Target, a Rap1a immunity protein domain-containing protein from Lysobacter (possibly one domain of it): MKHRTAFLLLSVLLAGAAQAYEPTDAELDDWMNYMRSVGIPSTVKICGPLMNNEAGFTVAAEAWSVANQASVERGHALAQANPPKGKPLEEYTAALVQDFEAKLAAKPADEQARICTSYLKLLEQRTKPQ

Starting nanobody (VHH): EVQVVESGGGLVQPGGSLRLSCAASGFTSDSSIYIMGWYRQAPGNQHERVAIITEDGNAGYPDSVKGRFTISRDNAKNTGYLQMNSLKSEDTAVYYCATIIRLYGGRFQRYWGQGTQVTVSS

This is the structural model for those sequences.
């Protein structure tokens, strides 16, 4: 019974919890643009026909996506590296889309119209720092 | 309309403590605070972020306040807090809360409060 110390050295290798997440403000803006981009296909699919303005929504969504492509790509990479709630990113974003579509479909028609009008305005806005 | 309101500022001696609060209101139950941050600005200086907390409770701080400041949030009340301990004269500033709110339909928007003065003086 001579070498009890060897077992103690092996127990030191446990990695603890991940370090605190400290995004810069620029990273947060990119992350927000990525999350906005996740919802755009559903916005076009649902609001275009509802508002009888499929072309308007398509044009606005394409313009927004072109203007924000680099920001969305950086935001996507950040979200992949730091998945929300520790879930796979694809699972998180699928849940966001599902929640959006379900909640919009449950609204009265006049509220759907107000919501879709608001979303078209957001798509028509340029990227803003604040 | 969404409002963000800070409170809890005041005059305190060096070494003292203050607790700031940030209350968000005026959005629907389908919306929630996603990320909350505290910023400060002294006259003639650029603003500095002093704390950030995510939806999951992960917090971050710059070296200037690490170990002295603690951010927390109460999601049921849509309220966040900044506990400031071991205050120094260089902590004197207007403190602003900024929230990123997940609005209905997956939209994210940043909102700022009006600020609350913190003065650390003998």
């Amino acid at each position: 019974m001579k070498h009890r110390t060897a077992f103690l050295l092996l127990s030191v290798l446990l990695a603890g919890a991940a370090q605190a997440y400290e995004p810069t403000d620029a990273e947060l803006d990119d992350w927000m643009n990525y999350m906005r981009s996740v919802g755009i296909p559903s916005t076009v699919k649902i609001c275009g026909p509802l508002m009888n303005n499929e072309a308007g929504f398509t044009v606005a969504a394409e313009a927004w996506s072109v203007a924000n492509q680099a920001s969305v790509e950086r935001g996507h990479a950040l979200a992949q590296a730091n998945p929300p709630k520790g879930k796979p990113l694809e699972e998180y974003t699928a849940a966001l889309v599902q929640d959006f579509e379900a909640k919009l479909a449950a609204k009265p028609a006049d509220e759907q119209a107000r919501i879709c009008t608001s979303y078209l305005k957001l798509l028509e806005q340029r990227t803003k720092p604040q | 309309e969404v409002q963000v309101v800070e409170s809890g500022g005041g005059l305190v001696q060096p070494g003292g403590s203050l607790r700031l609060s940030c209350a968000a209101s005026g959005f629907t139950s389908d919306s929630s605070i996603y990320i909350m941050g505290w910023y400060r600005q002294a006259p003639g200086n650029q603003h500095e972020r002093v704390a950030i907390i995510t939806e999951d409770g992960n917090a971050g701080y710059p070296d200037s306040v690490k170990g002295r400041f603690t951010i927390s949030r109460d999601n049921a009340k849509n309220t966040g807090y900044l506990q400031m301990n071991s205050l120094k004269s260089e902590d004197t500033a207007v403190y602003y809360c900024a929230t990123i709110i997940r609005l209905y339909g997956g939209r994210f928007q940043r909102y700022w409060g009006q600020g609350t003065q913190v003065t650390v003086s003998s």

The site was mostly helical, centred on target residues D25 to R36 and L96 to L122, with loop residues such as P23 and K85 also involved. The binder's CDR3 made most of the contacts, supported by CDR1, CDR2 and the framework. Numbering is sequential along each chain rather than by an antibody scheme, and every mutation was in the binder. All structures and binding effects were computed, not measured.

## Trial 1: R110K

The starting design served as the first lead, and its CDR3 residue R110 formed a salt bridge with target D29. Predicted binding by the R110K variant resembled that of the current lead. Lysine kept the bridge, although binder R107 lost a hydrogen bond to target S118. Either positive side chain apparently served, and R110 stayed.

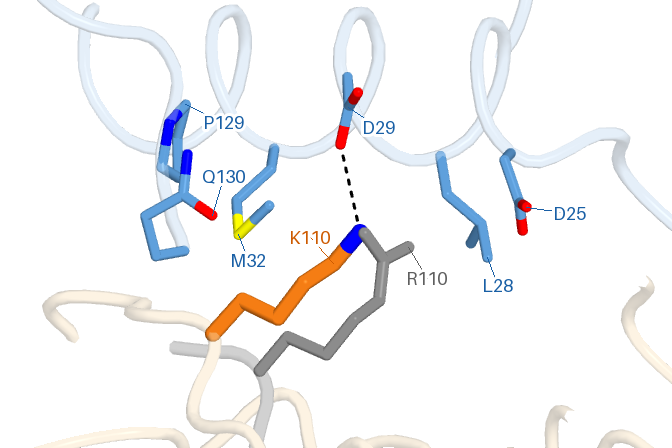
R110K near target D25, L28, D29 and M32, with the old side chain gray, the new one orange and target residues blue. Here and below, any dashes link polar atoms that lie close in one sampled model; only those that persist from model to model count as bonds in the text.

## Trial 2: Y104A

In CDR3, Y104 lay against target K103, K107 and I115 and hydrogen-bonded to the backbones of target K103 and L104, while its own backbone bonded to target Y119. According to the structural model, Y104A decreased binding. The variant could not be placed reliably, so its contacts were unknown, but a methyl group was probably too small to cover this patch. The mutation was dropped.

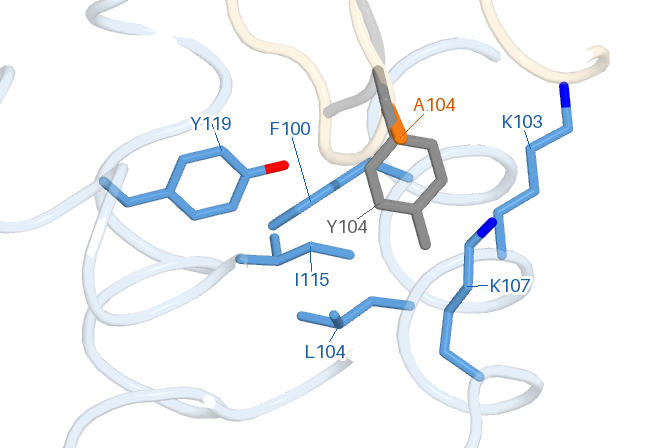
Y104A among target F100, K103, L104, K107, I115 and Y119.

## Trial 3: Y104M

Methionine then replaced the same tyrosine beside target K103, K107 and I115. Following Y104M, the complex was predicted to be more stable. M104 touched target F100, K103 and I115 and kept the backbone bond to target Y119. A flexible, nonpolar chain seemed to fit well enough to outweigh the loss of tyrosine's side-chain hydrogen bonds. This variant became the current lead.

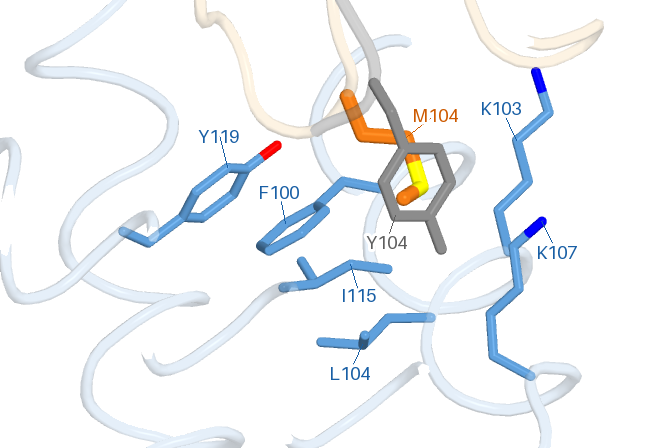
Y104M among target F100, K103, L104, K107, I115 and Y119.

## Trial 4: R110N

This mutation put a short, neutral amide in place of the arginine paired with target D29. When evaluated, R110N hurt predicted binding. N110 only grazed the target, and binder Y34 and I52 lost contact with target W31 and P23, respectively. Since lysine had been tolerated, the missing salt bridge was the likeliest cause. R110 was retained.

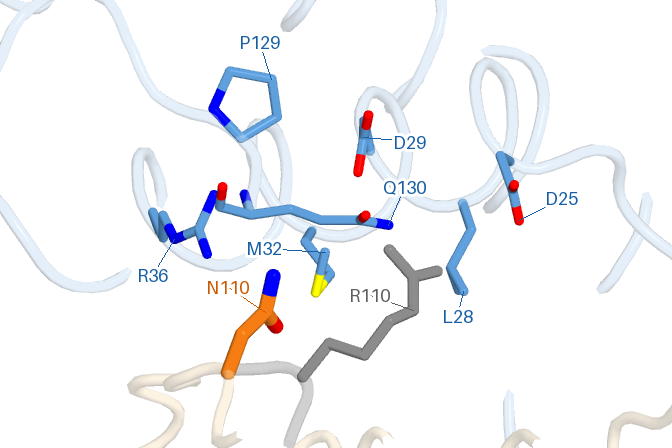
R110N with target D29, M32, R36, P129 and Q130.

## Trial 5: G105S

G105 in CDR3 made only glancing contacts, including with target L96, F100 and Y119. The sequence containing G105S was predicted to bind more loosely. Serine rested against target F100 and Y119, while binder I52 lost contact with target P23. The added packing did not explain the decline; perhaps the loop needed glycine's small size or backbone freedom. Glycine stayed.

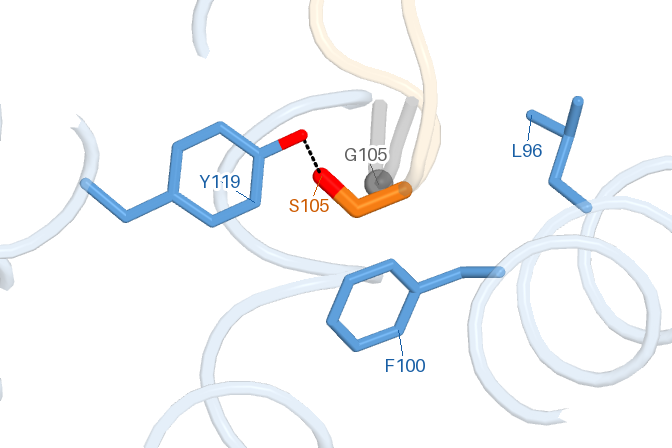
G105S beside target L96, F100 and Y119.

## Trial 6: F108P

The ring of CDR3 residue F108 sat against target M32 and M35, and its backbone hydrogen-bonded to target R36. The prediction classed F108P as strongly affinity-reducing. No trustworthy bound arrangement emerged. Proline removes the aromatic ring, lacks a backbone NH and restricts the chain, any of which could have mattered. The current lead was unchanged.

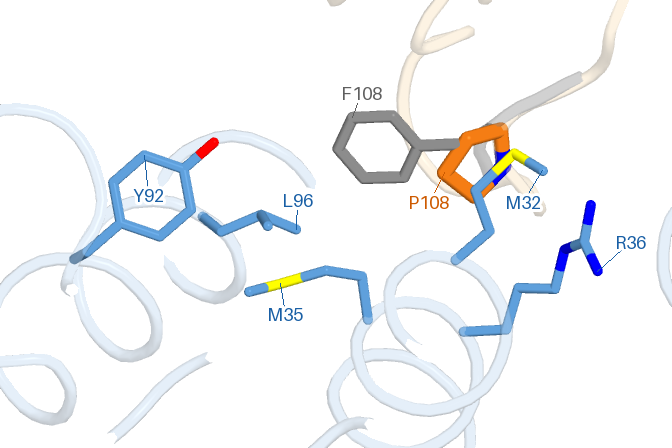
F108P laid onto the earlier design's pose, with target M32, M35, R36, Y92 and L96.

## Trial 7: Q109E

The next CDR3 residue, Q109, merely brushed target R36, L122 and P129. Predicted binding by the Q109E variant far surpassed that of the current lead. E109 formed a salt bridge with target R36, although binder I52 lost contact with target P23. Glutamate and glutamine are nearly the same size, so the new charge pair probably drove the gain. Q109E was carried forward with Y104M.

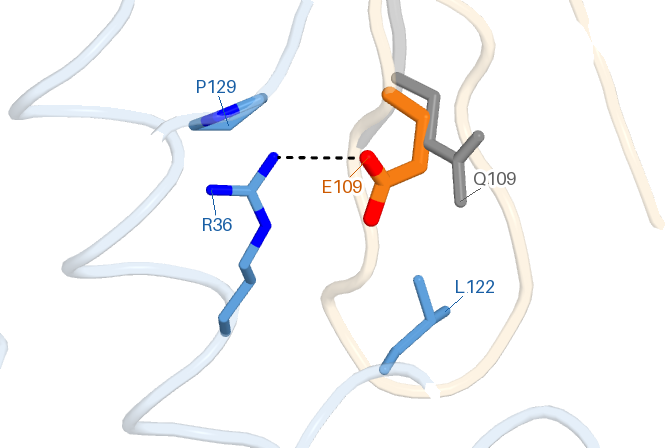
Q109E with target R36, L122 and P129.

## Trial 8: I100E

I100, near the start of CDR3, made a nonpolar contact with target M32. In the structural model, I100E greatly decreased binding. E100 still touched target M32 and even bridged to target R36, but other contacts shifted: binder Y34 and F108 both lost packing against target W31, with Y34 hydrogen-bonding to it instead. Placing a carboxylate in nonpolar surroundings probably cost more than the bridge repaid. I100 was kept.

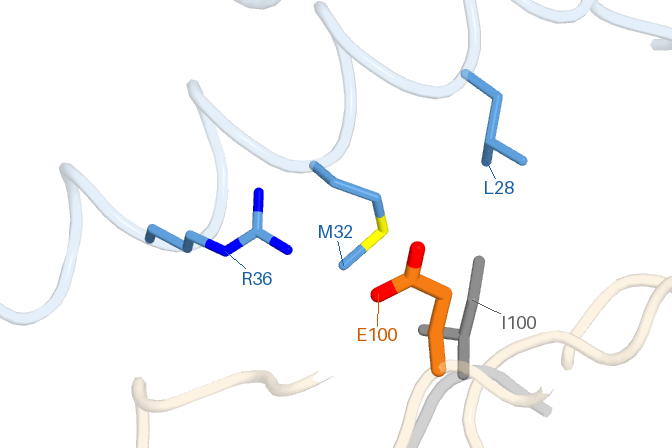
I100E with target L28, M32 and R36.

## Trial 9: M104Y

This mutation restored tyrosine where methionine had been touching target F100, K103 and I115. After M104Y, the modelled complex was less stable. Tyrosine kept those neighbours, added packing against target K107 and Y119, and hydrogen-bonded to that lysine, while binder E109 gained a bridge to target R126. These contacts did not explain the result, but it agreed with trial 3, and methionine stayed.

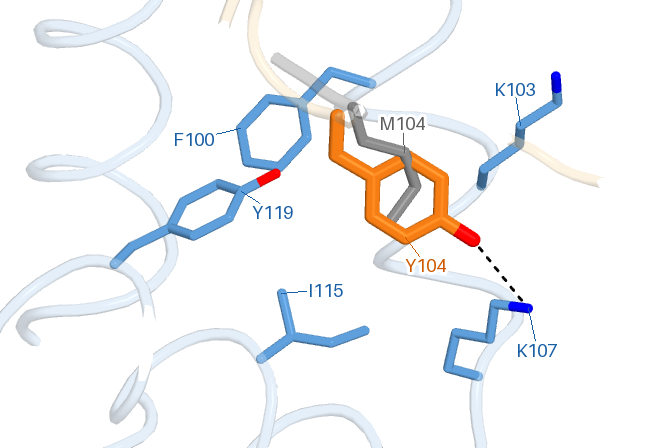
M104Y among target F100, K103, K107, I115 and Y119.

## Trial 10: G60F and G106S

Two glycines changed together: G60 in CDR2 scarcely reached target E22, and G106 in CDR3 shared a backbone-to-backbone hydrogen bond with target R36. Evaluated as a pair, G60F and G106S helped predicted binding.

F60 lay across target loop residues A20, Y21 and E22. S106 hydrogen-bonded to the backbones of target M35 and G39 and touched target L96. Elsewhere, binder R102 gained a salt bridge with target D99, and binder N58 and M104 reached target A20 and L104, respectively. Both the ring's added surface and the hydroxyl's anchoring could have contributed, but neither mutation was tried alone. Both joined the current lead.

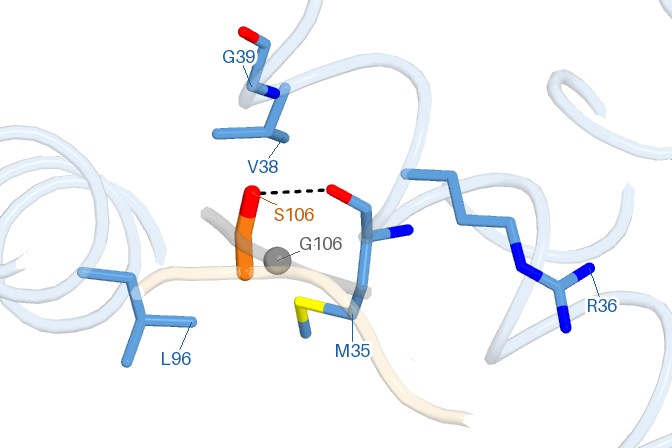
G106S with target M35, R36, V38, G39 and L96.

## Trial 11: E55D

E55 in CDR2 formed a salt bridge with target K85. The sequence containing E55D was predicted to bind about as tightly as the current lead. Aspartate preserved the bridge, presumably because a flexible lysine on a loop could accommodate a shorter partner. E55 remained.

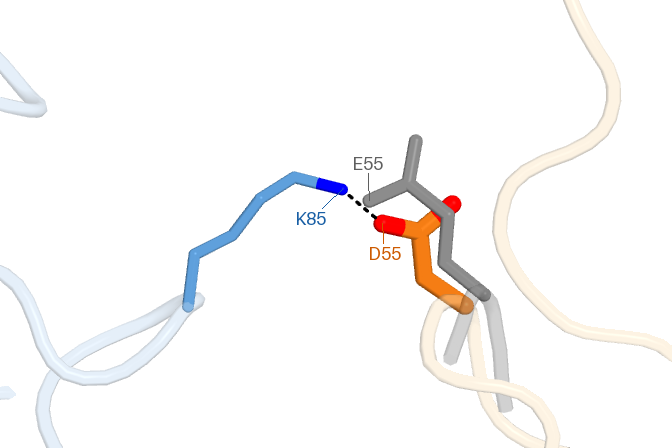
E55D beside target K85.

## Trial 12: I100V

By this point, binder I100 rested against target L28 and M32. I100V was classed as roughly neutral for predicted affinity. Valine kept both contacts despite having one carbon fewer. Alongside the glutamate result, this suggested that nonpolar character mattered more than exact size. The current lead kept isoleucine.

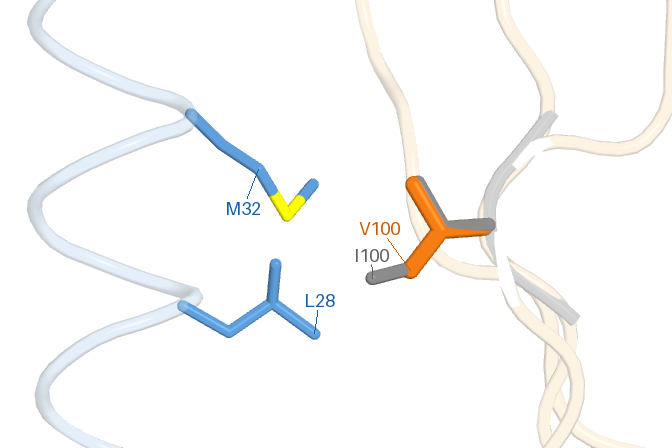
I100V beside target L28 and M32.

## Trial 13: G105V

In the current lead, the backbone of G105 hydrogen-bonded to target D99. Predicted binding by the G105V variant trailed far behind. Valine contacted target F100 and Y119, and its backbone bonded to Y119 instead of D99, while binder M104 lost its own bond to that tyrosine. With serine unfavorable and branched valine more so, a side chain here probably disturbed how the loop sat. The mutation was discarded.

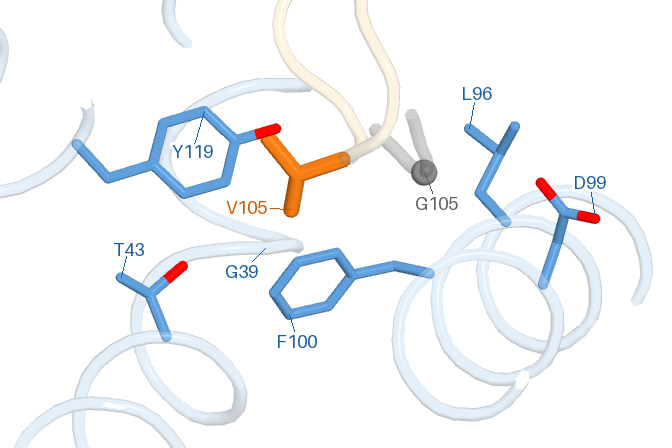
G105V with target G39, T43, L96, D99, F100 and Y119.

## Trial 14: S106E

Binder S106 hydrogen-bonded to the backbones of target M35 and G39 and lay against target L96. The model indicated that S106E sharply decreased binding. Glutamate touched all three residues but made neither hydrogen bond, and binder R107 lost contact with target L122. A carboxylate cannot donate hydrogen bonds as a hydroxyl does, and it was probably too large and charged for this space. Serine stayed.

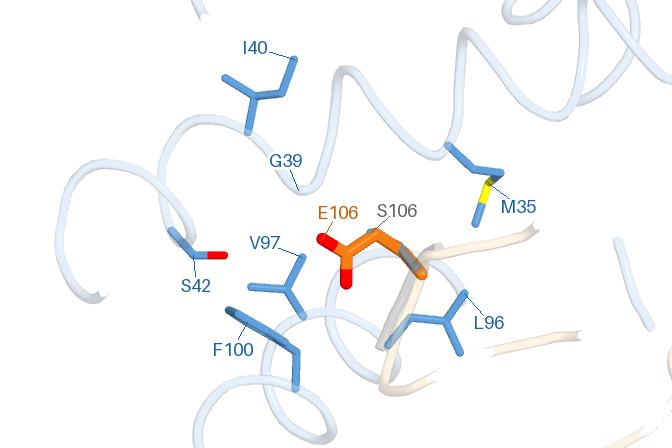
S106E with target M35, G39, I40, S42 and L96.

## Trial 15: S106T

Threonine added a methyl group to the serine bonded to target M35 and G39. Following S106T, the complex was predicted to be about equally stable. T106 kept both hydrogen bonds and touched target M35 and L96, supporting the idea that a small hydroxyl-bearing residue suited this spot. The current lead retained S106.

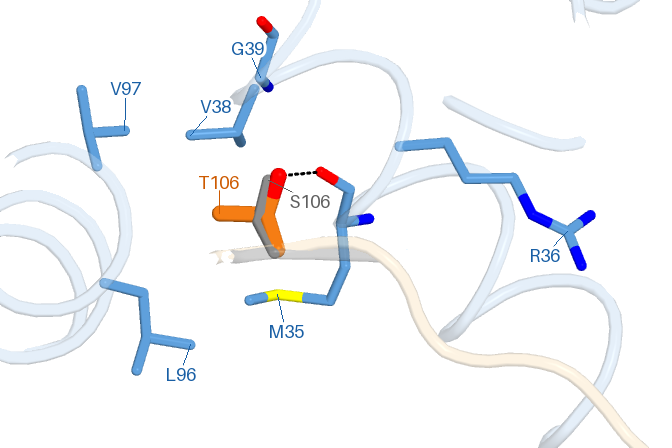
S106T with target M35, R36, V38, G39, L96 and V97.

## The best design and what the target favored

The best design came from trial 10 and carried G60F, Y104M, G106S and Q109E. Its predicted binding was far better than that of the start, and its interface was modelled with confidence.

Final sequence: EVQVVESGGGLVQPGGSLRLSCAASGFTSDSSIYIMGWYRQAPGNQHERVAIITEDGNAFYPDSVKGRFTISRDNAKNTGYLQMNSLKSEDTAVYYCATIIRLMGSRFERYWGQGTQVTVSS

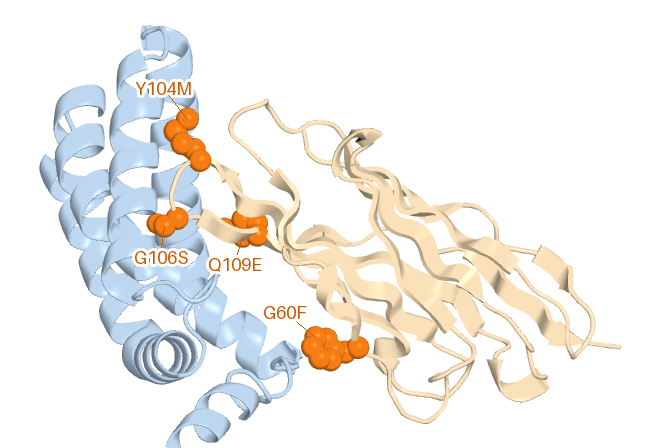
The whole final complex, with the target pale blue, the binder pale orange and side chains that differ from the start as orange spheres.

The predictions favored a CDR3 that laid nonpolar side chains against the target's helices: isoleucine or valine at 100 against target L28 and M32, methionine at 104 against target F100, K103 and L104, and phenylalanine at 108 against target W31, M32, M35 and L96. Within that loop they preferred glycine at 105 and serine or threonine at 106. They also favored matched charges, with glutamate at 109 for target R36, arginine or lysine at 110 for target D29, and either acidic residue at CDR2 position 55 for target K85.

Phenylalanine at 60 was supported only in combination with G106S. Binder D30, Y34, Y39, R49, R102 and R107 also made contacts but were never varied, so their preferences remained open.

The predictions argued against glutamate at 100 or 106, alanine or tyrosine at 104, a side chain at 105, proline at 108 and loss of the positive charge at 110. Added contacts alone were a poor guide: the favored side chains matched the size and polarity of the target surface they met.